# An antibody Fv against a bacterial acyl-CoA thioester hydrolase

The target is a bacterial acyl-CoA thioester hydrolase, an enzyme that splits acyl-CoA into a free acid and coenzyme A. The site takes in two helices, the N-terminus and the highly charged C-terminal tail of the chain shown. All structures and binding outcomes here come from computation, not from measurement.

Target sequence: MEIWKHKIQYYETDKMGVTHHSNYIRWMEEARVDFMEKIGWSYTVLEENGIISPVTSIECKYVAGTTFAETISVETTIEELKNVKVRINYVMKNEEGKIVCKGASEHCFLDSNGTFISIAKKFPGFYEALSRSMEKED

Starting Fv: VH: QVQLQESGPGLVKPSETLSLTCTVSGFSVTSRYLHWVRQAPGKGLEWLGVIRLSGSTSYNTPFTSRLTISVDTSKNQFSLKLSSVTAADTAVYYCAREFSLAFDHWGQGTLVTVSS VL: EIVLTQSPDFQSVTPKEKVTITCRASQSVYELLHWYQQKPDQSPKLLIKHAKTLESGIPSRFSGSGSGTDFTLTINSLEAEDAATYYCQQSMSFPLTFGQGTKLEIK

Co-folded model of the target and the binder:
Amino acid sequence: MEIWKHKIQYYETDKMGVTHHSNYIRWMEEARVDFMEKIGWSYTVLEENGIISPVTSIECKYVAGTTFAETISVETTIEELKNVKVRINYVMKNEEGKIVCKGASEHCFLDSNGTFISIAKKFPGFYEALSRSMEKED
Amino acid sequence: QVQLQESGPGLVKPSETLSLTCTVSGFSVTSRYLHWVRQAPGKGLEWLGVIRLSGSTSYNTPFTSRLTISVDTSKNQFSLKLSSVTAADTAVYYCAREFSLAFDHWGQGTLVTVSS
Amino acid sequence: EIVLTQSPDFQSVTPKEKVTITCRASQSVYELLHWYQQKPDQSPKLLIKHAKTLESGIPSRFSGSGSGTDFTLTINSLEAEDAATYYCQQSMSFPLTFGQGTKLEIK
Repeated sequence: MEIWKHKIQYYETDKMGVTHHSNYIRWMEEARVDFMEKIGWSYTVLEENGIISPVTSIECKYVAGTTFAETISVETTIEELKNVKVRINYVMKNEEGKIVCKGASEHCFLDSNGTFISIAKKFPGFYEALSRSMEKED
Repeated sequence: QVQLQESGPGLVKPSETLSLTCTVSGFSVTSRYLHWVRQAPGKGLEWLGVIRLSGSTSYNTPFTSRLTISVDTSKNQFSLKLSSVTAADTAVYYCAREFSLAFDHWGQGTLVTVSS
Repeated sequence: EIVLTQSPDFQSVTPKEKVTITCRASQSVYELLHWYQQKPDQSPKLLIKHAKTLESGIPSRFSGSGSGTDFTLTINSLEAEDAATYYCQQSMSFPLTFGQGTKLEIK
């Protein structure tokens, strides 16, 4: 699990001062970028190795509103790891530790020609890094 | 509170099997990668191997034929066995937890001496 | 196997001075390089993870830099309690490896 923190900006709120729902999806991306850096396989490293990882689905469940100047924590974990795809979970909490949003994204792995890559076979180090970042509840 | 503690015999005879246990608390042995690392007197740190959440292992090359790492989930413990020991295996043995790819918590270490 | 070579092996240092320890990897480990402090008769203690990230509870006089093959641990304004042996460690690939260590002593 990796944690990314974000202070909500004025431009991220709507006319009523509440965070616009589209920003939670942007925060999932920022948290994922941070997560990938922390496991040593940043998107820059993926590019250097000819790995393209498009998003194949996004889920976002809005639990509570947030507003300008609040700080949120995005907890990122690997939920499911397959040979050619990964599912990533995001739990977003306010400063009180209460969940404000739950998200998930699914990704596949492609080479520069658009052919699916088995990361377990072609990039065992990347597969191991993702596996080392999975969590089990007690 | 995360804690790891090594236990086992401090003296092992040459050609016999060194056997150590790491008891963990504050987390489950099935929730993280768990490692053994050793340090010969006056020497540096040497990684021995890892046990994964699945129970699968990877061992450092010199130890692949002699080393076994296993887990006992009912006791929240994982163990090291090193067979056919010699004086070169005399070291302080550490168990360690991996978190965010680094070793964030270590046991206190236990000295094992290989001597007749 | 990725070999980590630290420099220097040993350094005698004066309090308040800036200390620099280097670690060179035989191949790229990207940012998967971690630093540990070990005092006599103690377990190693994680100082810095992912080349640059200071572990919680570690004094801010410690910092890390580098990526790829060349890494540096810096102690700004050395304190007497920093006398220890320092190890770099890569987590890019198994087998995991440590540098040979750098021993710091106080003059």

Antibody residues are marked HC (heavy chain) or LC (light chain) and numbered sequentially along each chain, not by an antibody scheme. Unmarked residues belong to the target.

In the starting model, the Fv gathers around Glu128, Ser131 and Arg132 on one helix, with HC Glu98 forming a salt bridge to Arg132. The light chain also covers Lys38 and Ile39 at the end of the other helix. Each candidate is made from, and compared with, the best design so far, called the parent sequence.

## Around Glu128, Arg132 and the rim of the site

The first candidate combines HC T30Q and HC F99Q. Both original residues make only glancing contact, HC Thr30 with Lys136 and HC Phe99 with Met1. Predicted binding is reduced. The model cannot place this Fv reliably, and such light contacts neither explain the loss nor show which substitution is responsible.

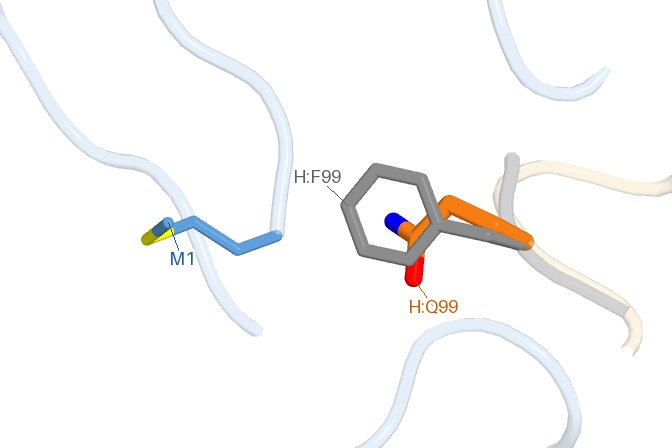
HC F99Q near target Met1, overlaid on the parent pose, with the old side chain in gray, the new one in orange and the target in blue. The close-ups each come from a single predicted structure, whose polar contacts are dashed; a bond that most other predictions lack is treated as absent in the text.

HC Y33E replaces a CDR-H1 tyrosine that hydrogen-bonds to Glu128 and Ser131 and lies against Arg132. The substitution is predicted to be deleterious, and no dependable complex emerges. Glutamate probably costs the ring's packing while bringing a negative charge close to Glu128.

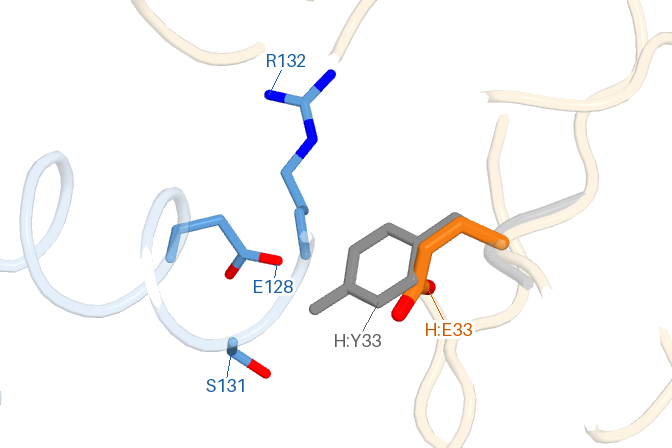
HC Y33E overlaid on the parent pose, with target Glu128, Ser131 and Arg132.

In CDR-L3, LC F94Y adds a hydroxyl to a ring that rests on Glu128 and Arg132. This candidate is less likely to bind, by the model. Its placement is uncertain, but the hydroxyl may lack either room or a partner to make up for the water it sheds.

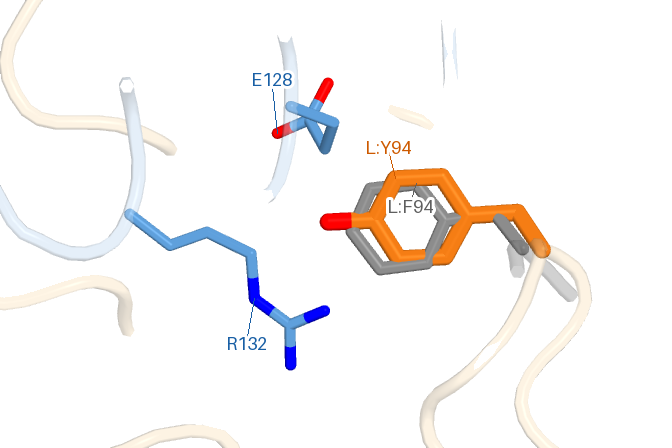
LC F94Y overlaid on the parent pose, beside target Glu128 and Arg132.

HC Y33F keeps the ring that meets Arg132 and removes the hydroxyl, the side chain's means of hydrogen bonding to Glu128 and Ser131. Predicted affinity decreases. No clear binding mode is found, which suggests that an aromatic ring alone is not enough here.

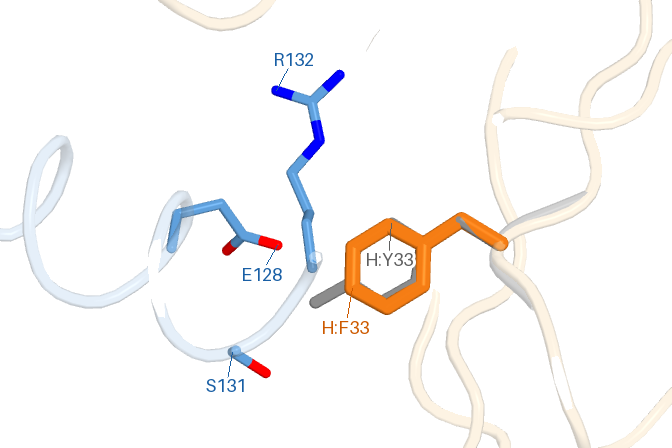
HC Y33F overlaid on the parent pose, with target Glu128, Ser131 and Arg132.

The next candidate pairs HC R52Y with LC L96W. HC Arg52 forms a salt bridge with Glu128, while LC Leu96 only brushes Arg132. Together they are predicted to be harmful, and the geometry of the complex is left unresolved. Losing the charge pair and crowding Arg132 with tryptophan are both plausible causes.

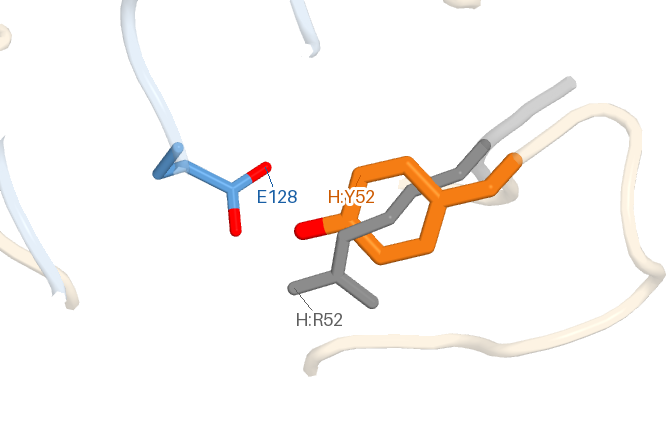
HC R52Y overlaid on the parent pose, opposite target Glu128.

## CDR-L1, CDR-H3 and their neighbors

LC E31Q turns an acid into an amide at a CDR-L1 position with no persistent target contact. Predicted binding is greatly improved, and this candidate becomes the parent sequence. LC Gln31 has no steady partner either, so direct contacts do not explain the gain. One possibility is that removing a negative charge eases longer-range repulsion from a site rich in acidic residues.

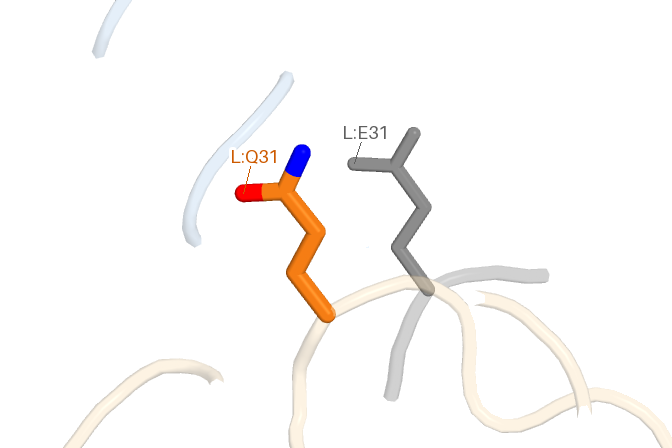
LC E31Q, with no target residue near enough to be drawn.

HC G26Y and HC S100Y introduce two tyrosines. In the new parent sequence, HC Gly26 grazes Asp138, while HC Ser100 hydrogen-bonds to the Met1 backbone and, through its own backbone, to Glu135. Predicted affinity decreases sharply, with no trustworthy pose to inspect. Tyrosine may be too large for the serine's place, or replacing the glycine may strain CDR-H1.

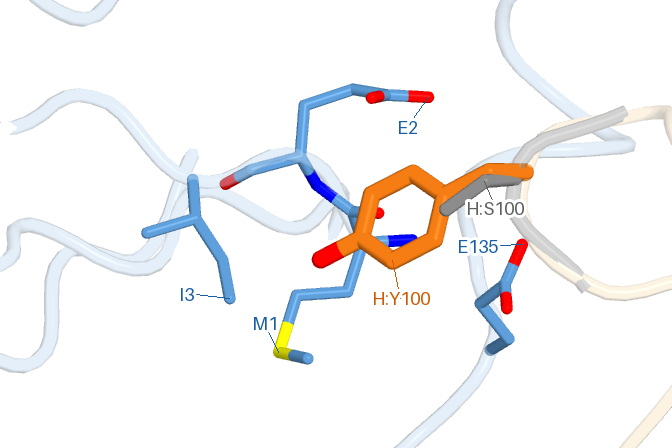
HC S100Y overlaid on the parent pose, with target Met1, Glu2, Ile3 and Glu135.

HC L101D changes a CDR-H3 leucine that sits against Ile39 and Arg132 and makes a backbone hydrogen bond to the latter. It is predicted to be strongly deleterious, and the model settles on no convincing arrangement. Although an arginine is nearby, the surface here is probably nonpolar, made of Ile39 and the aliphatic stem of Arg132. Burying a carboxylate against it would be costly.

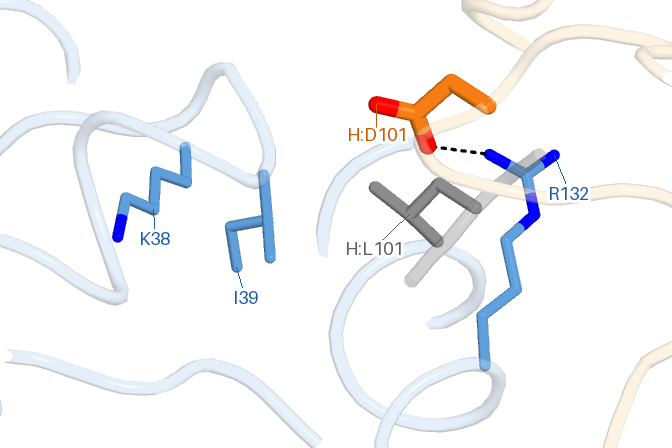
HC L101D with target Lys38, Ile39 and Arg132.

HC F99I puts a branched aliphatic side chain in place of a ring that now packs against Met1. By the model, the candidate is much less likely to bind. Its contacts cannot be assigned, but hydrophobicity alone seems insufficient: methionine often favors an aromatic face, and beta branching may also disturb the loop.

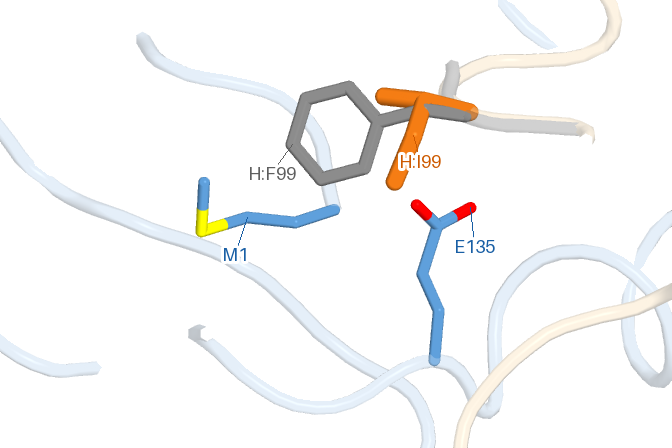
HC F99I overlaid on the parent pose, near target Met1 and Glu135.

Another candidate combines HC F99I, at that same Met1 contact, with LC H50R, where the CDR-L2 histidine leans on Lys38. Predicted binding is greatly reduced, and the Fv has no well-defined placement. Arginine beside Lys38 could be repulsive, but HC F99I gives a large loss by itself, so we learn only that LC H50R does not rescue it.

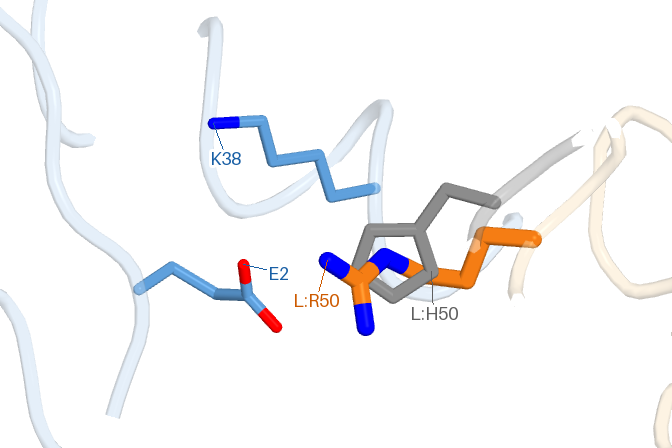
LC H50R with target Glu2 and Lys38.

HC Y33F is now tried with LC Gln31 present. Here the tyrosine hydrogen-bonds to Glu128 and Ser131 and packs against Ser131 and Arg132. The substitution is predicted to be very harmful, again without a reliable complex. A loss in both backgrounds strengthens the inference that the hydroxyl helps hold CDR-H1 on the helix.

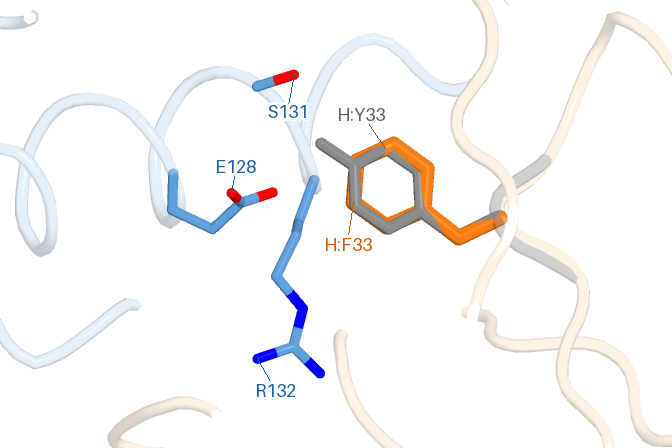
HC Y33F superimposed on the parent pose, beside target Glu128, Ser131 and Arg132.

## Between Ile39 and Ala129

HC L101F offers a larger, aromatic side chain where leucine contacts Ile39 and Arg132. Predicted affinity increases, and the substitution joins LC E31Q in the parent sequence. The ring keeps both packing partners and also reaches Ala129, so it probably fills the space between the helices better, although the backbone hydrogen bond to Arg132 is no longer seen. Nearby, HC Ser100 switches its hydrogen bond from the Met1 backbone to Glu2. HC Leu53 gains packing against Lys136, while HC Arg32 loses its bond to that residue's backbone.

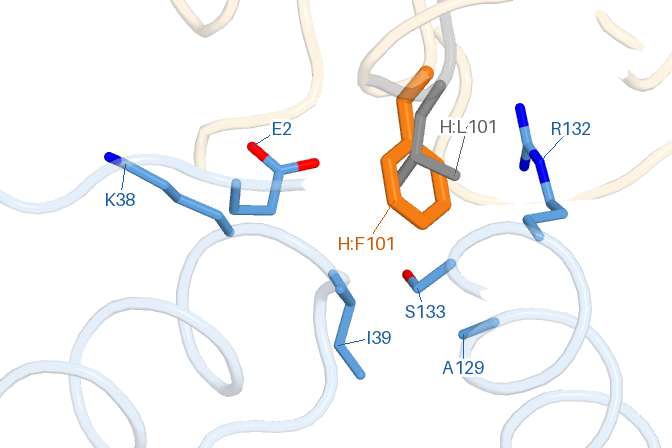
HC L101F among target residues including Ile39, Ala129 and Arg132.

HC F101Y adds a hydroxyl to the ring lodged against Ile39, Ala129 and Arg132. Predicted binding is markedly reduced, so phenylalanine stays. Tyrosine keeps the same packing and adds a hydrogen bond to the Ala129 backbone, and HC Ser100 regains its bond to the Met1 backbone. The contacts therefore do not account for the loss. Burying the hydroxyl may cost more than its hydrogen bond returns, which would fit the poor showing of aspartate here.

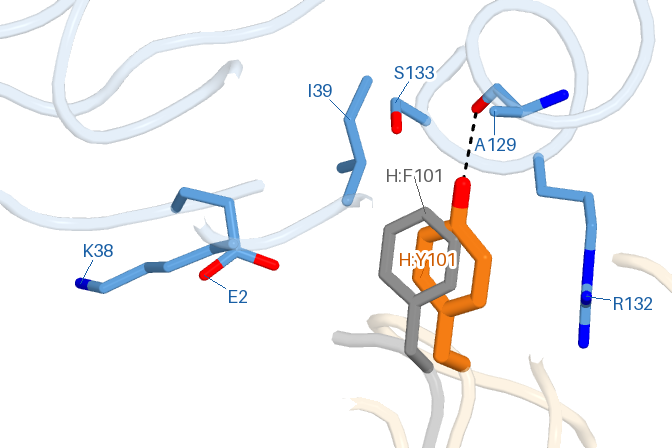
HC F101Y among target residues including Ile39, Ala129 and Arg132.

## From Glu128 to the C-terminal tail

HC R52Y, this time alone, replaces the CDR-H2 arginine that pairs with Glu128. The model makes this candidate far less likely to bind and gives it no secure pose. With the substitution isolated, the lost salt bridge is the likeliest cause, since tyrosine cannot supply the positive charge.

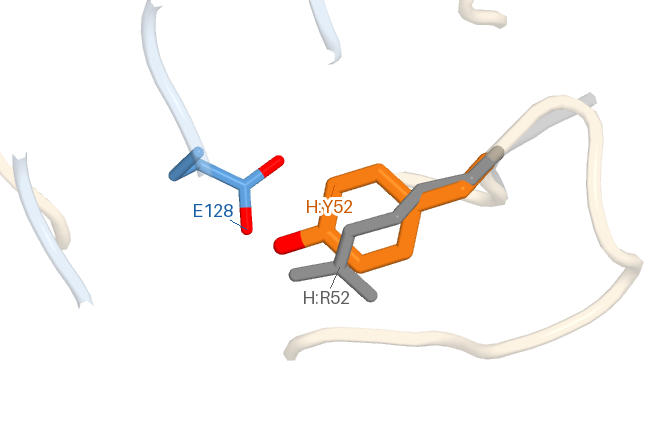
HC R52Y superimposed on the parent pose, with target Glu128.

HC L53R and LC Y30S alter separate edges of the interface. HC Leu53 lies against Lys136, and LC Tyr30 covers Gly40 and Val45. The pair is predicted to be highly beneficial, and both enter the parent sequence.

HC Arg53 hydrogen-bonds to the side chain and backbone of Ser131 and packs against Met134, whereas LC Ser30 only skims Glu37 and Gly40. HC Arg32 recovers its bond to the Lys136 backbone and gains a salt bridge with Asp138, and HC Arg52 adds packing against Glu128. Arginine's long stem and hydrogen-bond donors seem well suited to the end of this helix. Still, a smaller light-chain residue might also let the Fv settle differently, so neither substitution can be credited alone.

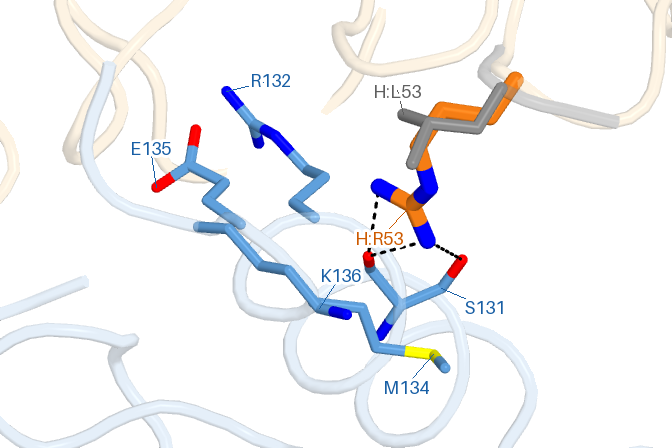
HC L53R with target Ser131, Arg132, Met134, Glu135 and Lys136.

HC S100L puts leucine where serine hydrogen-bonds to Glu2 and, through its backbone, to Glu135. Predicted affinity decreases, and the parent sequence keeps its serine. Leucine packs against Ser133 and Glu135 but makes neither hydrogen bond. Packing appears between HC Tyr33 and Glu128, HC Phe101 and Ser133, and LC Gln31 and Lys38. It disappears between HC Tyr33 and Ser131, HC Arg53 and Met134, and HC Phe99 and Met1. A small polar residue seems to fit best here, consistent with the earlier candidate carrying HC S100Y.

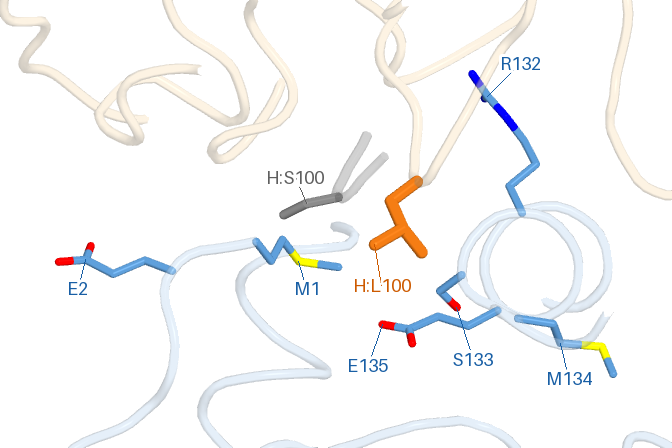
HC S100L with target residues including Met1, Glu2, Ser133 and Glu135.

## The interface as a whole

The best design carries HC L53R, HC L101F, LC Y30S and LC E31Q. Its predicted binding is greatly improved over the start, and its interface is modelled with confidence.

Final Fv: VH: QVQLQESGPGLVKPSETLSLTCTVSGFSVTSRYLHWVRQAPGKGLEWLGVIRRSGSTSYNTPFTSRLTISVDTSKNQFSLKLSSVTAADTAVYYCAREFSFAFDHWGQGTLVTVSS VL: EIVLTQSPDFQSVTPKEKVTITCRASQSVSQLLHWYQQKPDQSPKLLIKHAKTLESGIPSRFSGSGSGTDFTLTINSLEAEDAATYYCQQSMSFPLTFGQGTKLEIK

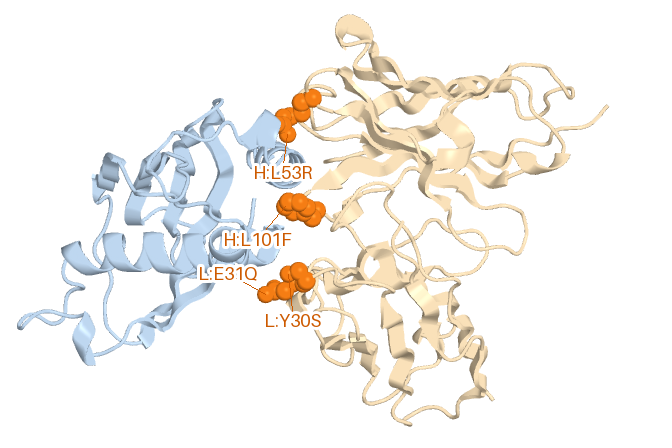
The whole final complex, with the target in pale blue, the Fv in pale orange and the side chains that differ from the start as orange spheres.

The predictions favor a binder that surrounds Glu128, Ser131 and Arg132. That means a tyrosine with its hydroxyl at HC 33, an arginine at HC 52 to pair with Glu128, and a nonpolar side chain at HC 101, where phenylalanine does best of those tried. Phenylalanine is also preferred to tyrosine at LC 94. The HC Glu98 salt bridge and a backbone hydrogen bond from LC Ser91 complete the modelled hold on Arg132, though neither position is varied.

Around this core, the predictions favor an aromatic ring at HC 99 against Met1 and a small hydrogen-bonding residue at HC 100 near Glu2. HC Arg32 and HC Arg97 meet the tail at Asp138. Glutamine is preferred to glutamate at LC 31, and HC Arg53 is favored in combination with LC Ser30.

The changes to avoid, by the model, are acids at HC 33 or HC 101, bulk at HC 100, and loss of the HC Arg52 charge or the HC Phe99 ring. Phenylalanine and tyrosine are not interchangeable on this surface: the hydroxyl is predicted to help at HC 33 and to harm at HC 101 and LC 94.